# Fitting a minibinder to a DUF3859 domain-containing protein

The binder covers a stretch of β-sheet on its target, a DUF3859 domain-containing protein. Aromatic and aliphatic side chains form a hydrophobic patch there, bordered by charged residues, loops and backbone groups available for hydrogen bonding. All structures and binding outcomes here are computed by a model, and none is measured experimentally.

Target sequence: MAKRSPVVEMTSYGIYKEWDSKSKHLPKIQEFTTKVPADEEIEFGFIVNIKKAKGEVIEFCIAHPGVKGKKGQTLEPFCGDLHVGSNDWDFYLGDTIQLLDPVDGFESNIGKWRMTITLNDKVIAEKTFDVYARDEGEFWKKRGF

Starting minibinder, 82 residues: MEEEKLISATDSNTGIRYVLYRLENGDKKLEVNGEPFLYIPEGSDAFEVFKKIVRIHRLGYLEGDDDDTIRRLIRIALRNSR

The two are predicted to dock like this:
């Protein structure tokens, strides 16, 4: 198995530029911040570099502010696992703000988002983001009111 | 024949286990509680697609939708995510 302790570094976090998966595998950092406006297509999260862990399993978790089901119930975080792909591995854990339903879907994204990565039962990366609503006045100003 | 597990997740709300495999031809297979549920053509980002599928399946399951309805919703969502 791995003979040396993995080396972990969070190399960026915050808001990332539009992601072109054909030209690059990782999004480019735009702003180091934990404050994220709830605008369509805003990409946010963090990038970690993990060394000396090829073939090991990381656990990821994205704890969103509470997507609600039809009966108003709050859903649990999205968590799972995947394998580390190389001994010098970059991984983006993040999400995109989406306007699936302009009336309700946008507001379910507002709040605290906690993103974590665990390796060998130890949290190796963690960041909490505040996704906030634009000021109502700023919203109408952009639309010409 | 040979399948490589890429990603798995268990939904603590429902207890449902999702596993995404890569097949020899490059396509992906999603299993839901150990049963083949959906096949996905090569060319998609595995982690992004997996997140979308699990979200849609979870919501449909909680709403009481049948499997065929959920598959249709997933296929629509994957086509619209260009």
């Amino acid at each position: 198995m791995a003979k040396r302790s993995p080396v972990v570094e969070m190399t960026s976090y915050g808001i990332y530029k539009e992601w072109d998966s054909k030209s690059k595998h990782l999004p480019k950092i735009q702003e180091f911040t934990t404050k994220v406006p709830a605008d369509e297509e805003i990409e946010f999260g963090f990038i970690v570099n993990i060394k000396k862990a090829k073939g090991e399993v990381i656990e990821f978790c994205i704890a969103h502010p509470g997507v609600k089901g039809k009966k108003g119930q709050t859903l649990e975080p999205f968590c799972g696992d995947l394998h580390v792909g190389s001994n010098d591995w970059d991984f983006y854990l993040g999400d995109t703000i989406q306007l699936l339903d302009p009336v309700d879907g946008f507001e379910s994204n507002i709040g605290k988002w906690r993103m974590t990565i665990t390796l060998n039962d130890k949290v190796i990366a963690e960041k909490t983001f505040d996704v906030y609503a634009r000021d109502e006045g700023e919203f109408w100003k952009k639309r010409g009111f | 024949m040979e399948e490589e597990k890429l990603i798995s997740a268990t939904d603590s709300n429902t207890g449902i286990r999702y596993v995404l495999y890569r097949l020899e031809n490059g396509d992906k297979k999603l299993e839901v509680n150990g049963e083949p549920f959906l096949y996905i053509p090569e060319g998609s980002d595995a982690f992004e697609v997996f997140k979308k599928i699990v979200r849609i399946h979870r919501l449909g399951y909680l709403e009481g939708d049948d499997d065929d309805t959920i598959r249709r919703l997933i296929r629509i969502a994957l086509r619209n995510s260009r």

Initially, S8 in the binder's first strand pairs its backbone with target D81. The binder's first helix lays F47, F50, K51 and V54 across the patch, which includes target F60, F78, F91 and L93. Each candidate makes replacements in the incumbent, the best binder design so far.

## 1. E63V

What happens when E63V puts valine in place of a glutamate in the first helix?

Prediction: Affinity is predicted to be lower, so the start remains the incumbent. Binder E63 only grazes target K70, and the candidate cannot be placed reliably on the target. Losing a negative charge near lysine may matter, as may valine's low helix propensity.

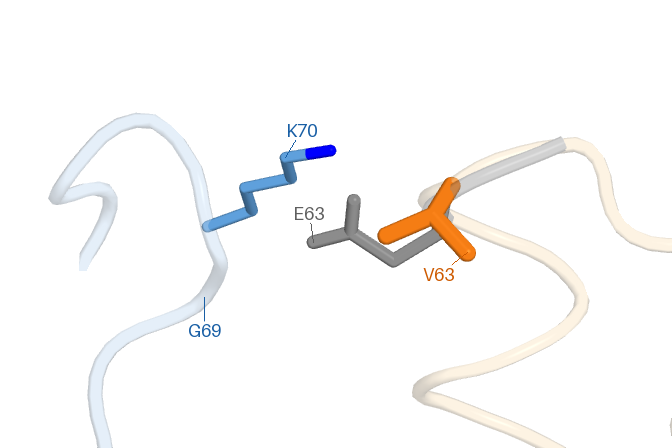
E63V is overlaid on the earlier pose, with the old side chain gray, the new one orange, and target G69 and K70 blue. Throughout, dashed lines are the polar contacts of just the one model drawn; the text follows the consensus of the predictions, so the two can differ.

## 2. N13G/R55A/L62I

How does N13G/R55A/L62I, spanning a loop and the first helix, fare?

Prediction: The combination is predicted to be damaging and is dropped. Binder N13 rests against target L75 and E76, hydrogen bonding to the E76 backbone. Binder R55 brushes target L100, while L62 skims target Q73 and L75. The candidate's position is uncertain. Glycine could loosen the loop, but no single replacement can be blamed.

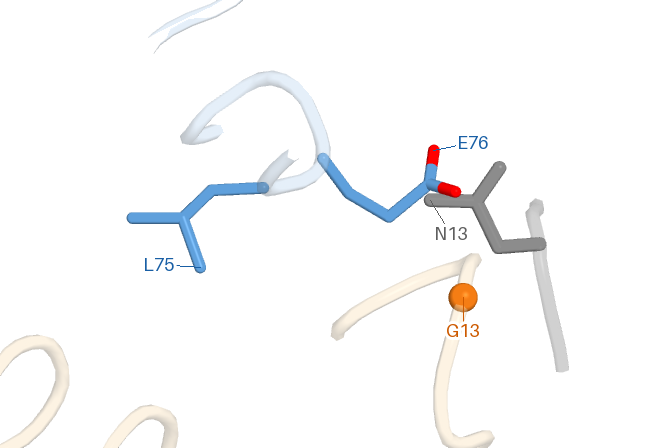
N13G is shown beside target L75 and E76.

## 3. E63Q

What if E63Q removes this helix residue's charge while preserving its size?

Prediction: Predicted affinity is lower, and the incumbent stays. With no dependable binding arrangement, it is unclear whether glutamine keeps the faint contact with target K70. Glutamine suits helices, so the result suggests that charge contributes here.

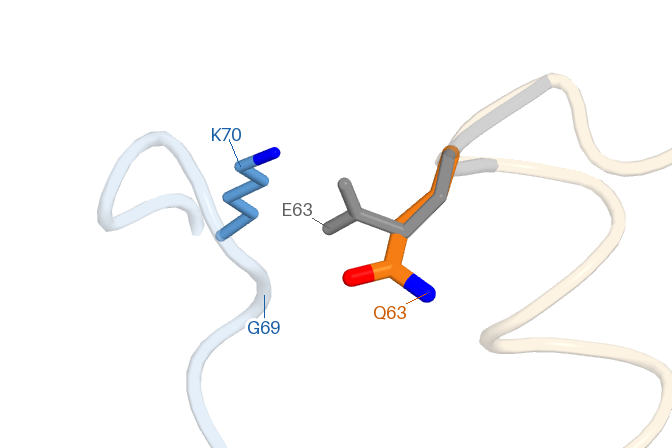
E63Q is overlaid on the earlier pose near target G69 and K70.

## 4. I7H/L59V/E63Y

What comes of altering both strand and helix with I7H/L59V/E63Y?

Prediction: This candidate has lower predicted affinity and is set aside. Binder I7 lightly contacts target F60, D81 and L82, L59 leans on target L75, and E63 lies near target K70. The new contacts are unresolved. A more polar strand residue, a shorter hydrophobic side chain or the missing charge could each contribute.

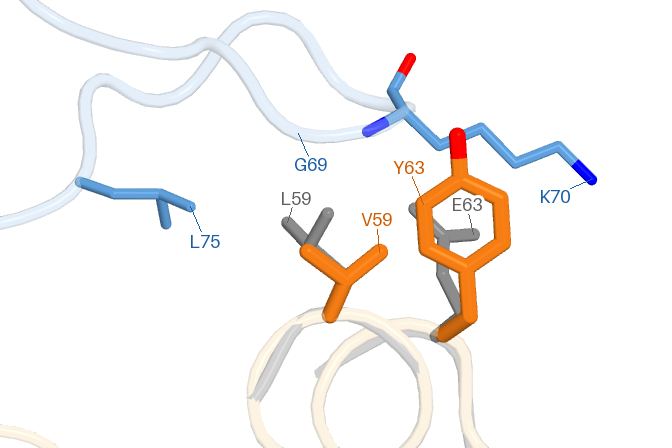
E63Y and L59V are overlaid on the earlier pose with target G69, K70 and L75.

## 5. R55L

How does R55L, a change from charged to hydrophobic in the first helix, affect binding?

Prediction: The replacement is predicted to be damaging, so arginine stays. Binder R55 just reaches target L100, seemingly a reasonable neighbor for leucine, yet the candidate finds no convincing placement. The site may prefer a long, positively charged side chain.

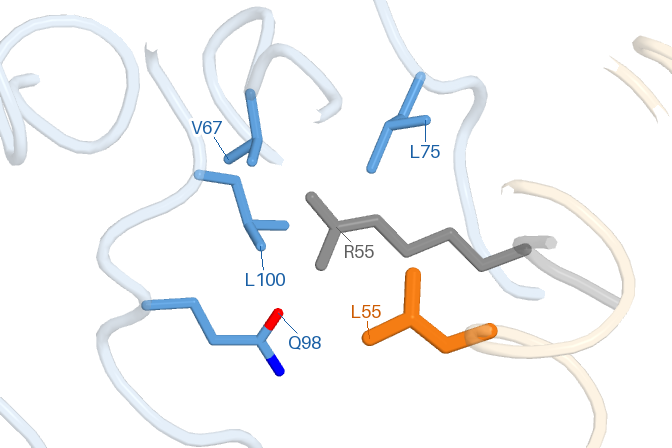
R55L appears with target V67, L75, Q98 and L100.

## 6. L62V

Does shortening a helix side chain with L62V make a difference?

Prediction: It lowers predicted affinity and is not kept. Binder L62 has only marginal contact with target Q73 and L75, and valine's contacts cannot be assigned. So little contact explains little, although β-branching may destabilize the helix.

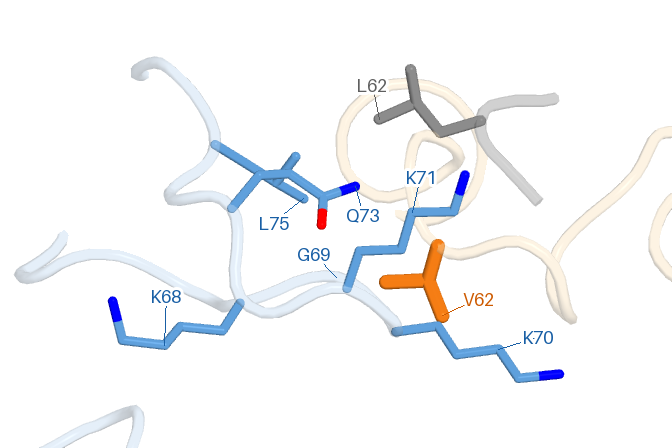
L62V is overlaid on the earlier pose near target K70, Q73 and L75.

## 7. A9G

What follows when A9G removes a methyl group from the first strand?

Prediction: Lower affinity is predicted, leaving the incumbent in place. Binder A9 sits loosely against target F78, C79 and G80, whereas the glycine candidate has no well-defined fit. Added flexibility beside binder S8 might disturb its backbone pairing.

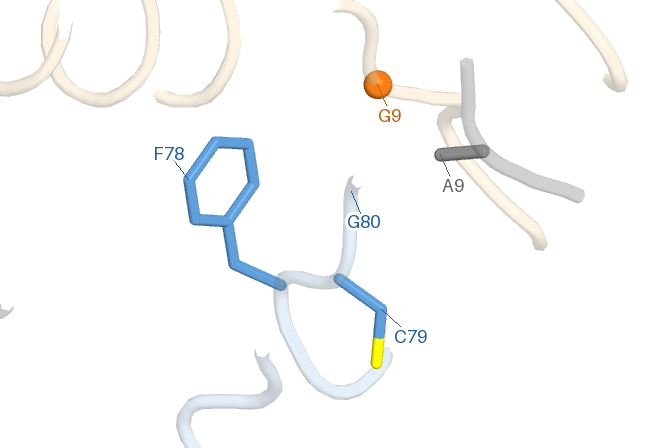
A9G is shown alongside target F78, C79 and G80.

## 8. S12I/L59R/E63S

How does the loop and helix combination S12I/L59R/E63S compare?

Prediction: The set is predicted to be damaging and is discarded. Binder S12 and E63 make glancing contact with target E76 and K70 respectively, while binder L59 nestles against target L75. Arginine might suit that hydrophobic contact poorly, but the complex is uncertain and the three effects are entangled.

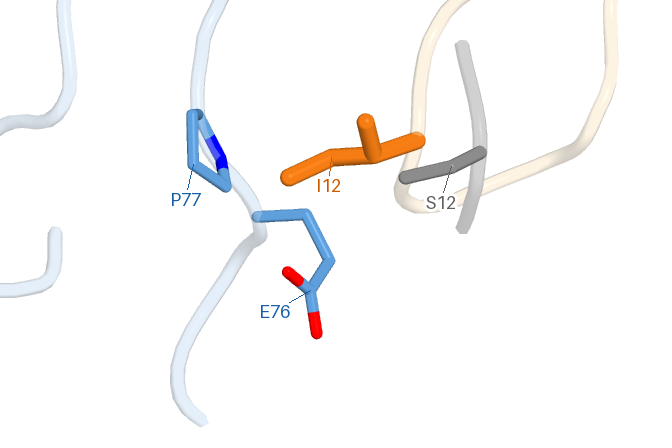
S12I is overlaid on the earlier pose beside target E76 and P77.

## 9. E63S

What does E63S do alone?

Prediction: Predicted affinity is again lower, and glutamate is retained. The candidate cannot be positioned with confidence. Serine, valine and glutamine differ in shape but all lack negative charge, strengthening the inference that an acid helps near target K70.

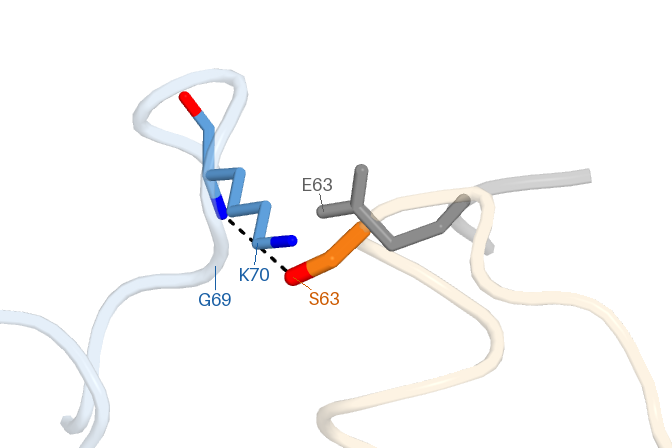
E63S appears with target G69 and K70.

## 10. I7Y

How does the first strand respond to an aromatic ring through I7Y?

Prediction: Tyrosine is predicted to be damaging, so isoleucine remains. Binder I7 is at the fringe of target F60, D81 and L82, and no trustworthy arrangement emerges for its replacement. The larger ring or its hydroxyl may fit poorly beside the hydrophobic patch.

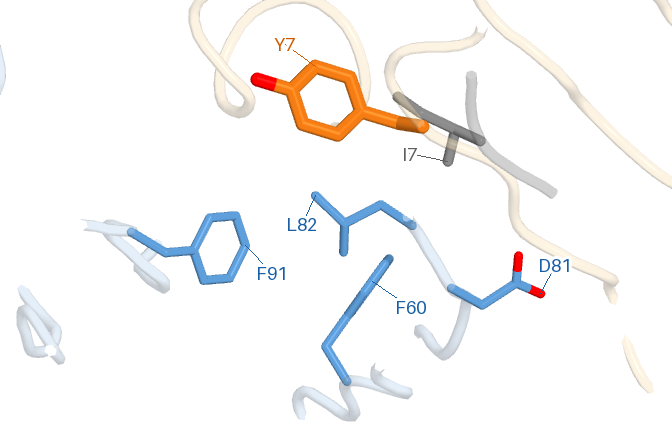
I7Y is shown among target F60, D81, L82 and F91.

## 11. K5E/F47M/E63F

What is the effect of K5E/F47M/E63F on the strand and helix interface?

Prediction: The candidate is passed over, with lower predicted affinity. Binder F47 sits against target F60, F91 and L93, while binder K5 and E63 only brush target H83 and K70 respectively. The new geometry is unclear. Methionine gives up aromatic packing, but either charge change could also be responsible.

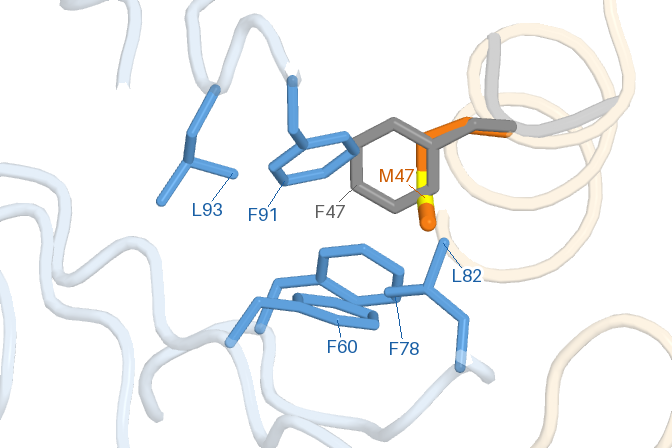
F47M is overlaid on the earlier pose with target F60, F78, L82, F91 and L93.

## 12. N13E

What happens when N13E adds an acid to the loop after the first strand?

Prediction: Predicted affinity is higher, and this candidate becomes the incumbent. Binder N13's packing against target L75 and E76 and its hydrogen bond give way to faint contact with target T74 and E76. Elsewhere, binder K51 now presses against target G94, and binder K52 gains a salt bridge to target E43 and a hydrogen bond to target T96. The local contacts do not explain the gain, which may come from better seating of the helix.

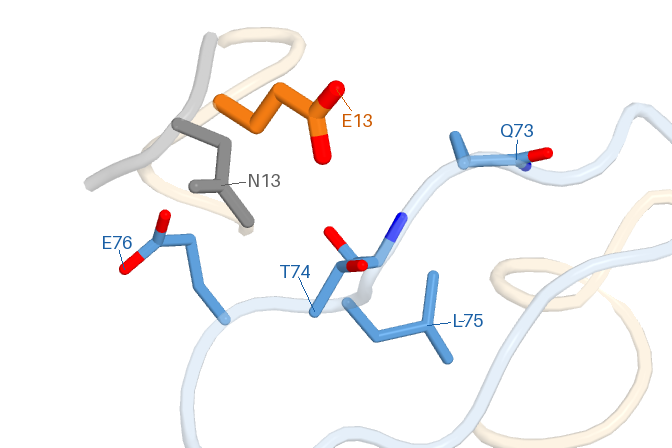
N13E appears beside target Q73, T74, L75 and E76.

## 13. E13K/L59F/R82A

How does E13K/L59F/R82A, affecting loop, helix and C-terminus, compare with the new incumbent?

Prediction: Far lower affinity is predicted, and nothing is carried forward. Binder E13 skims target T74 and E76. Binder L59 fits against target G69 and L75 and shares a backbone hydrogen bond with target K70, as binder R82 does with target W19. The candidate lacks a reliable placement. Charge reversal or crowding by phenylalanine are plausible causes, though neither is isolated.

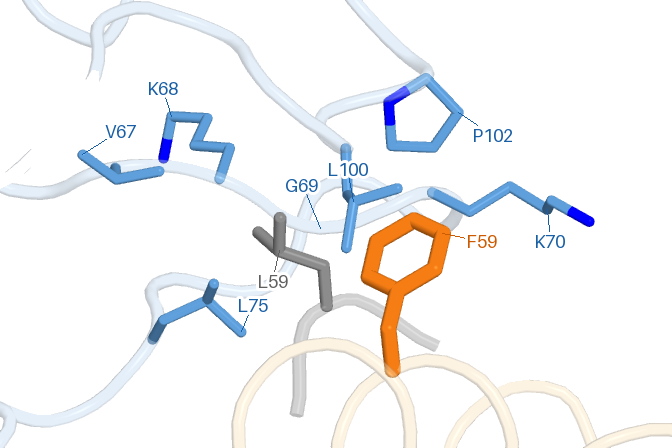
L59F is shown with nearby target residues, including G69, K70 and L75.

## 14. R55K

Does exchanging one positive helix residue for another with R55K matter?

Prediction: The replacement is predicted to be advantageous and joins N13E in the incumbent. Binder R55 forms a salt bridge with target D95 and a hydrogen bond to target N109. Lysine keeps the bridge, lies against D95 and hydrogen bonds to the target T96 backbone instead. Together with the earlier leucine result, this suggests that positive charge is useful and that lysine positions it better.

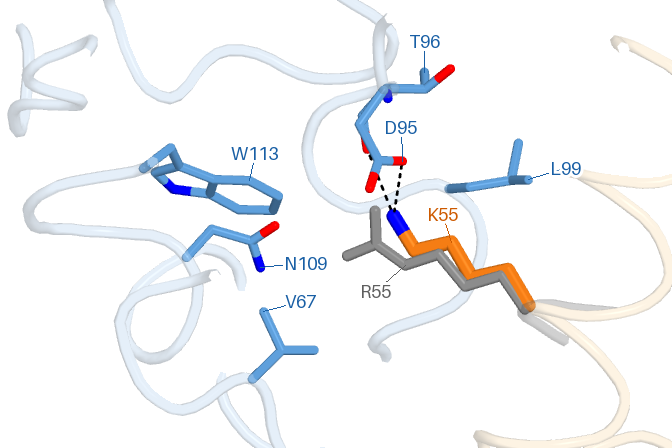
R55K is shown with nearby target residues, including D95, T96 and N109.

## 15. D11S/S44Y/R58I

What results from D11S/S44Y/R58I, in the strand, a loop and the helix respectively?

Prediction: Predicted affinity is far higher, and all three enter the incumbent. Binder D11 has no consistent target partner, whereas S11 hydrogen bonds to target E76. Binder S44 grazes target S21, K22 and K24, whereas Y44 settles against that K22. Binder I58 rests on target E76, giving up arginine's packing with target L75 and F78 and its hydrogen bond to the E76 backbone.

The binder also shifts. Its I7 gains packing with target F60, F47 gains packing with target F78, and the S12 backbone bonds to target E76. Binder F47 and E48 lose their packing with target L82 and Y92 respectively, and binder K52 loses its bridge to target E43. Removing an acid near E76 may relieve repulsion, but the credit belongs to the whole set.

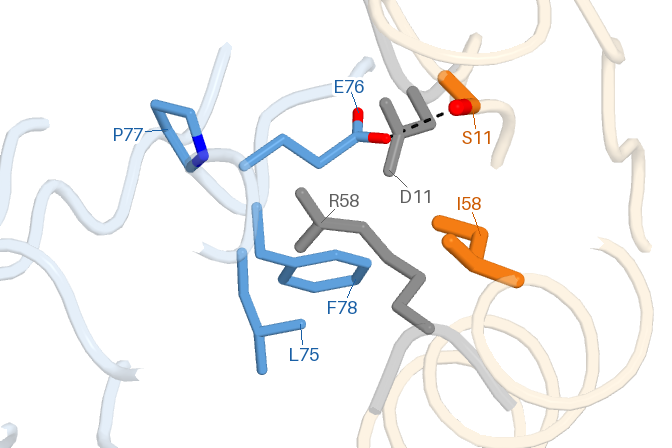
R58I and D11S appear with target L75, E76, P77 and F78.

## 16. S11H/E13H/E63W

What if S11H/E13H/E63W introduces rings in the strand, loop and helix?

Prediction: The combination is predicted to be severely damaging, so the incumbent holds. Binder S11 hydrogen bonds to target E76, which binder E13 lightly touches, and binder E63 now has packing and a salt bridge with target K71. The candidate's contacts are indeterminate, but tryptophan cannot form that bridge, and histidine may be too bulky to mimic serine.

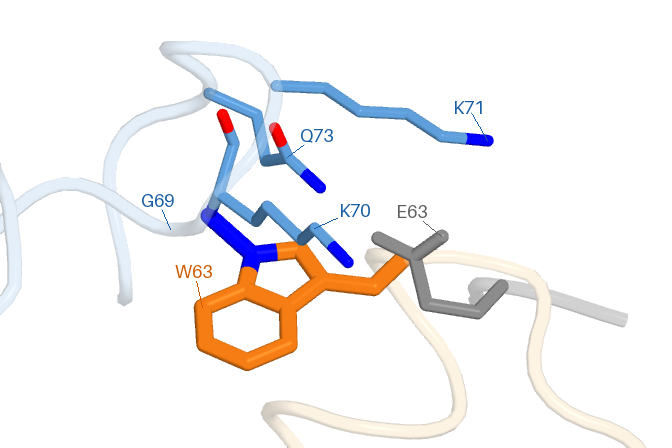
E63W is shown near target G69, K70, K71 and Q73.

## 17. A9S

What does adding a hydroxyl to the first strand with A9S do?

Prediction: The replacement is predicted to be tolerated, with affinity about unchanged, and the incumbent keeps alanine. Light contact with target C79 and G80 becomes a hydrogen bond to the C79 backbone. Binder S81 gains a backbone hydrogen bond to target K22, but binder K55 loses its bridge to target D95. These changes may offset each other.

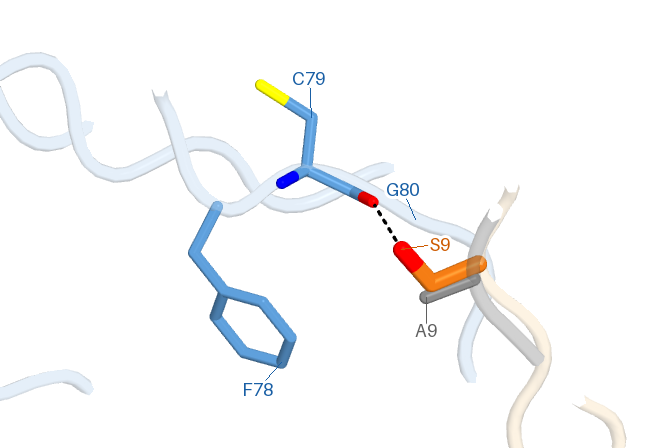
A9S appears alongside target F78, C79 and G80.

## The resulting design

The best design is candidate 15, which carries D11S/N13E/S44Y/R55K/R58I and has far higher predicted affinity than the start.

Final sequence: MEEEKLISATSSETGIRYVLYRLENGDKKLEVNGEPFLYIPEGYDAFEVFKKIVKIHILGYLEGDDDDTIRRLIRIALRNSR

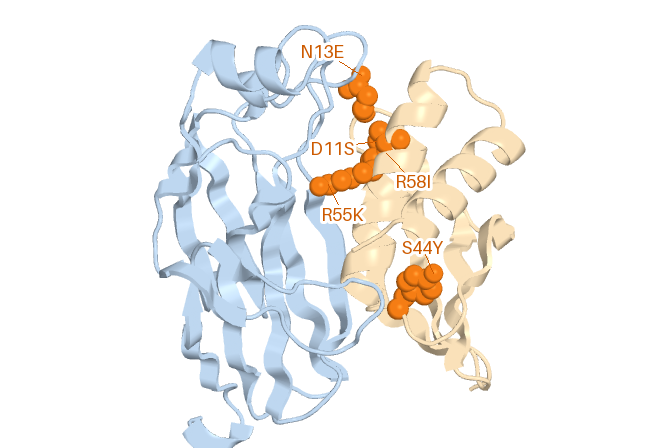
The final complex shows the target in pale blue and the binder in pale orange, with side chains that differ from the start as orange spheres.

## What this target wants from a binder

The predictions favor a strand paired with the target's sheet and a helix covering its hydrophobic patch. Binder L6 and S8 bond backbone to backbone with target H83 and D81. Binder I7 meets target F60 and L82, F47 spans target F60, F78, F91 and L93, F50 and V54 cover target F78, and L59 meets target L75. Hydrophobic side chains appear suited to these packing sites, although only I7 is varied alone.

Around the patch, the predictions favor lysine at binder position 55 for target D95, glutamate at 63 for target K71, and glutamate at 13 despite its sparse contact. Binder S11, Y44 and I58 are favored as a group, offering a small hydroxyl and aliphatic packing to target E76 and an aromatic ring to target K22.

In the binder, the predictions argue against neutral residues at 63, leucine at 55, tyrosine at 7, glycine at 9 and valine at 62. Each of these positions has only slight target contact at the start, so slight contact is a poor sign that a residue is free to change.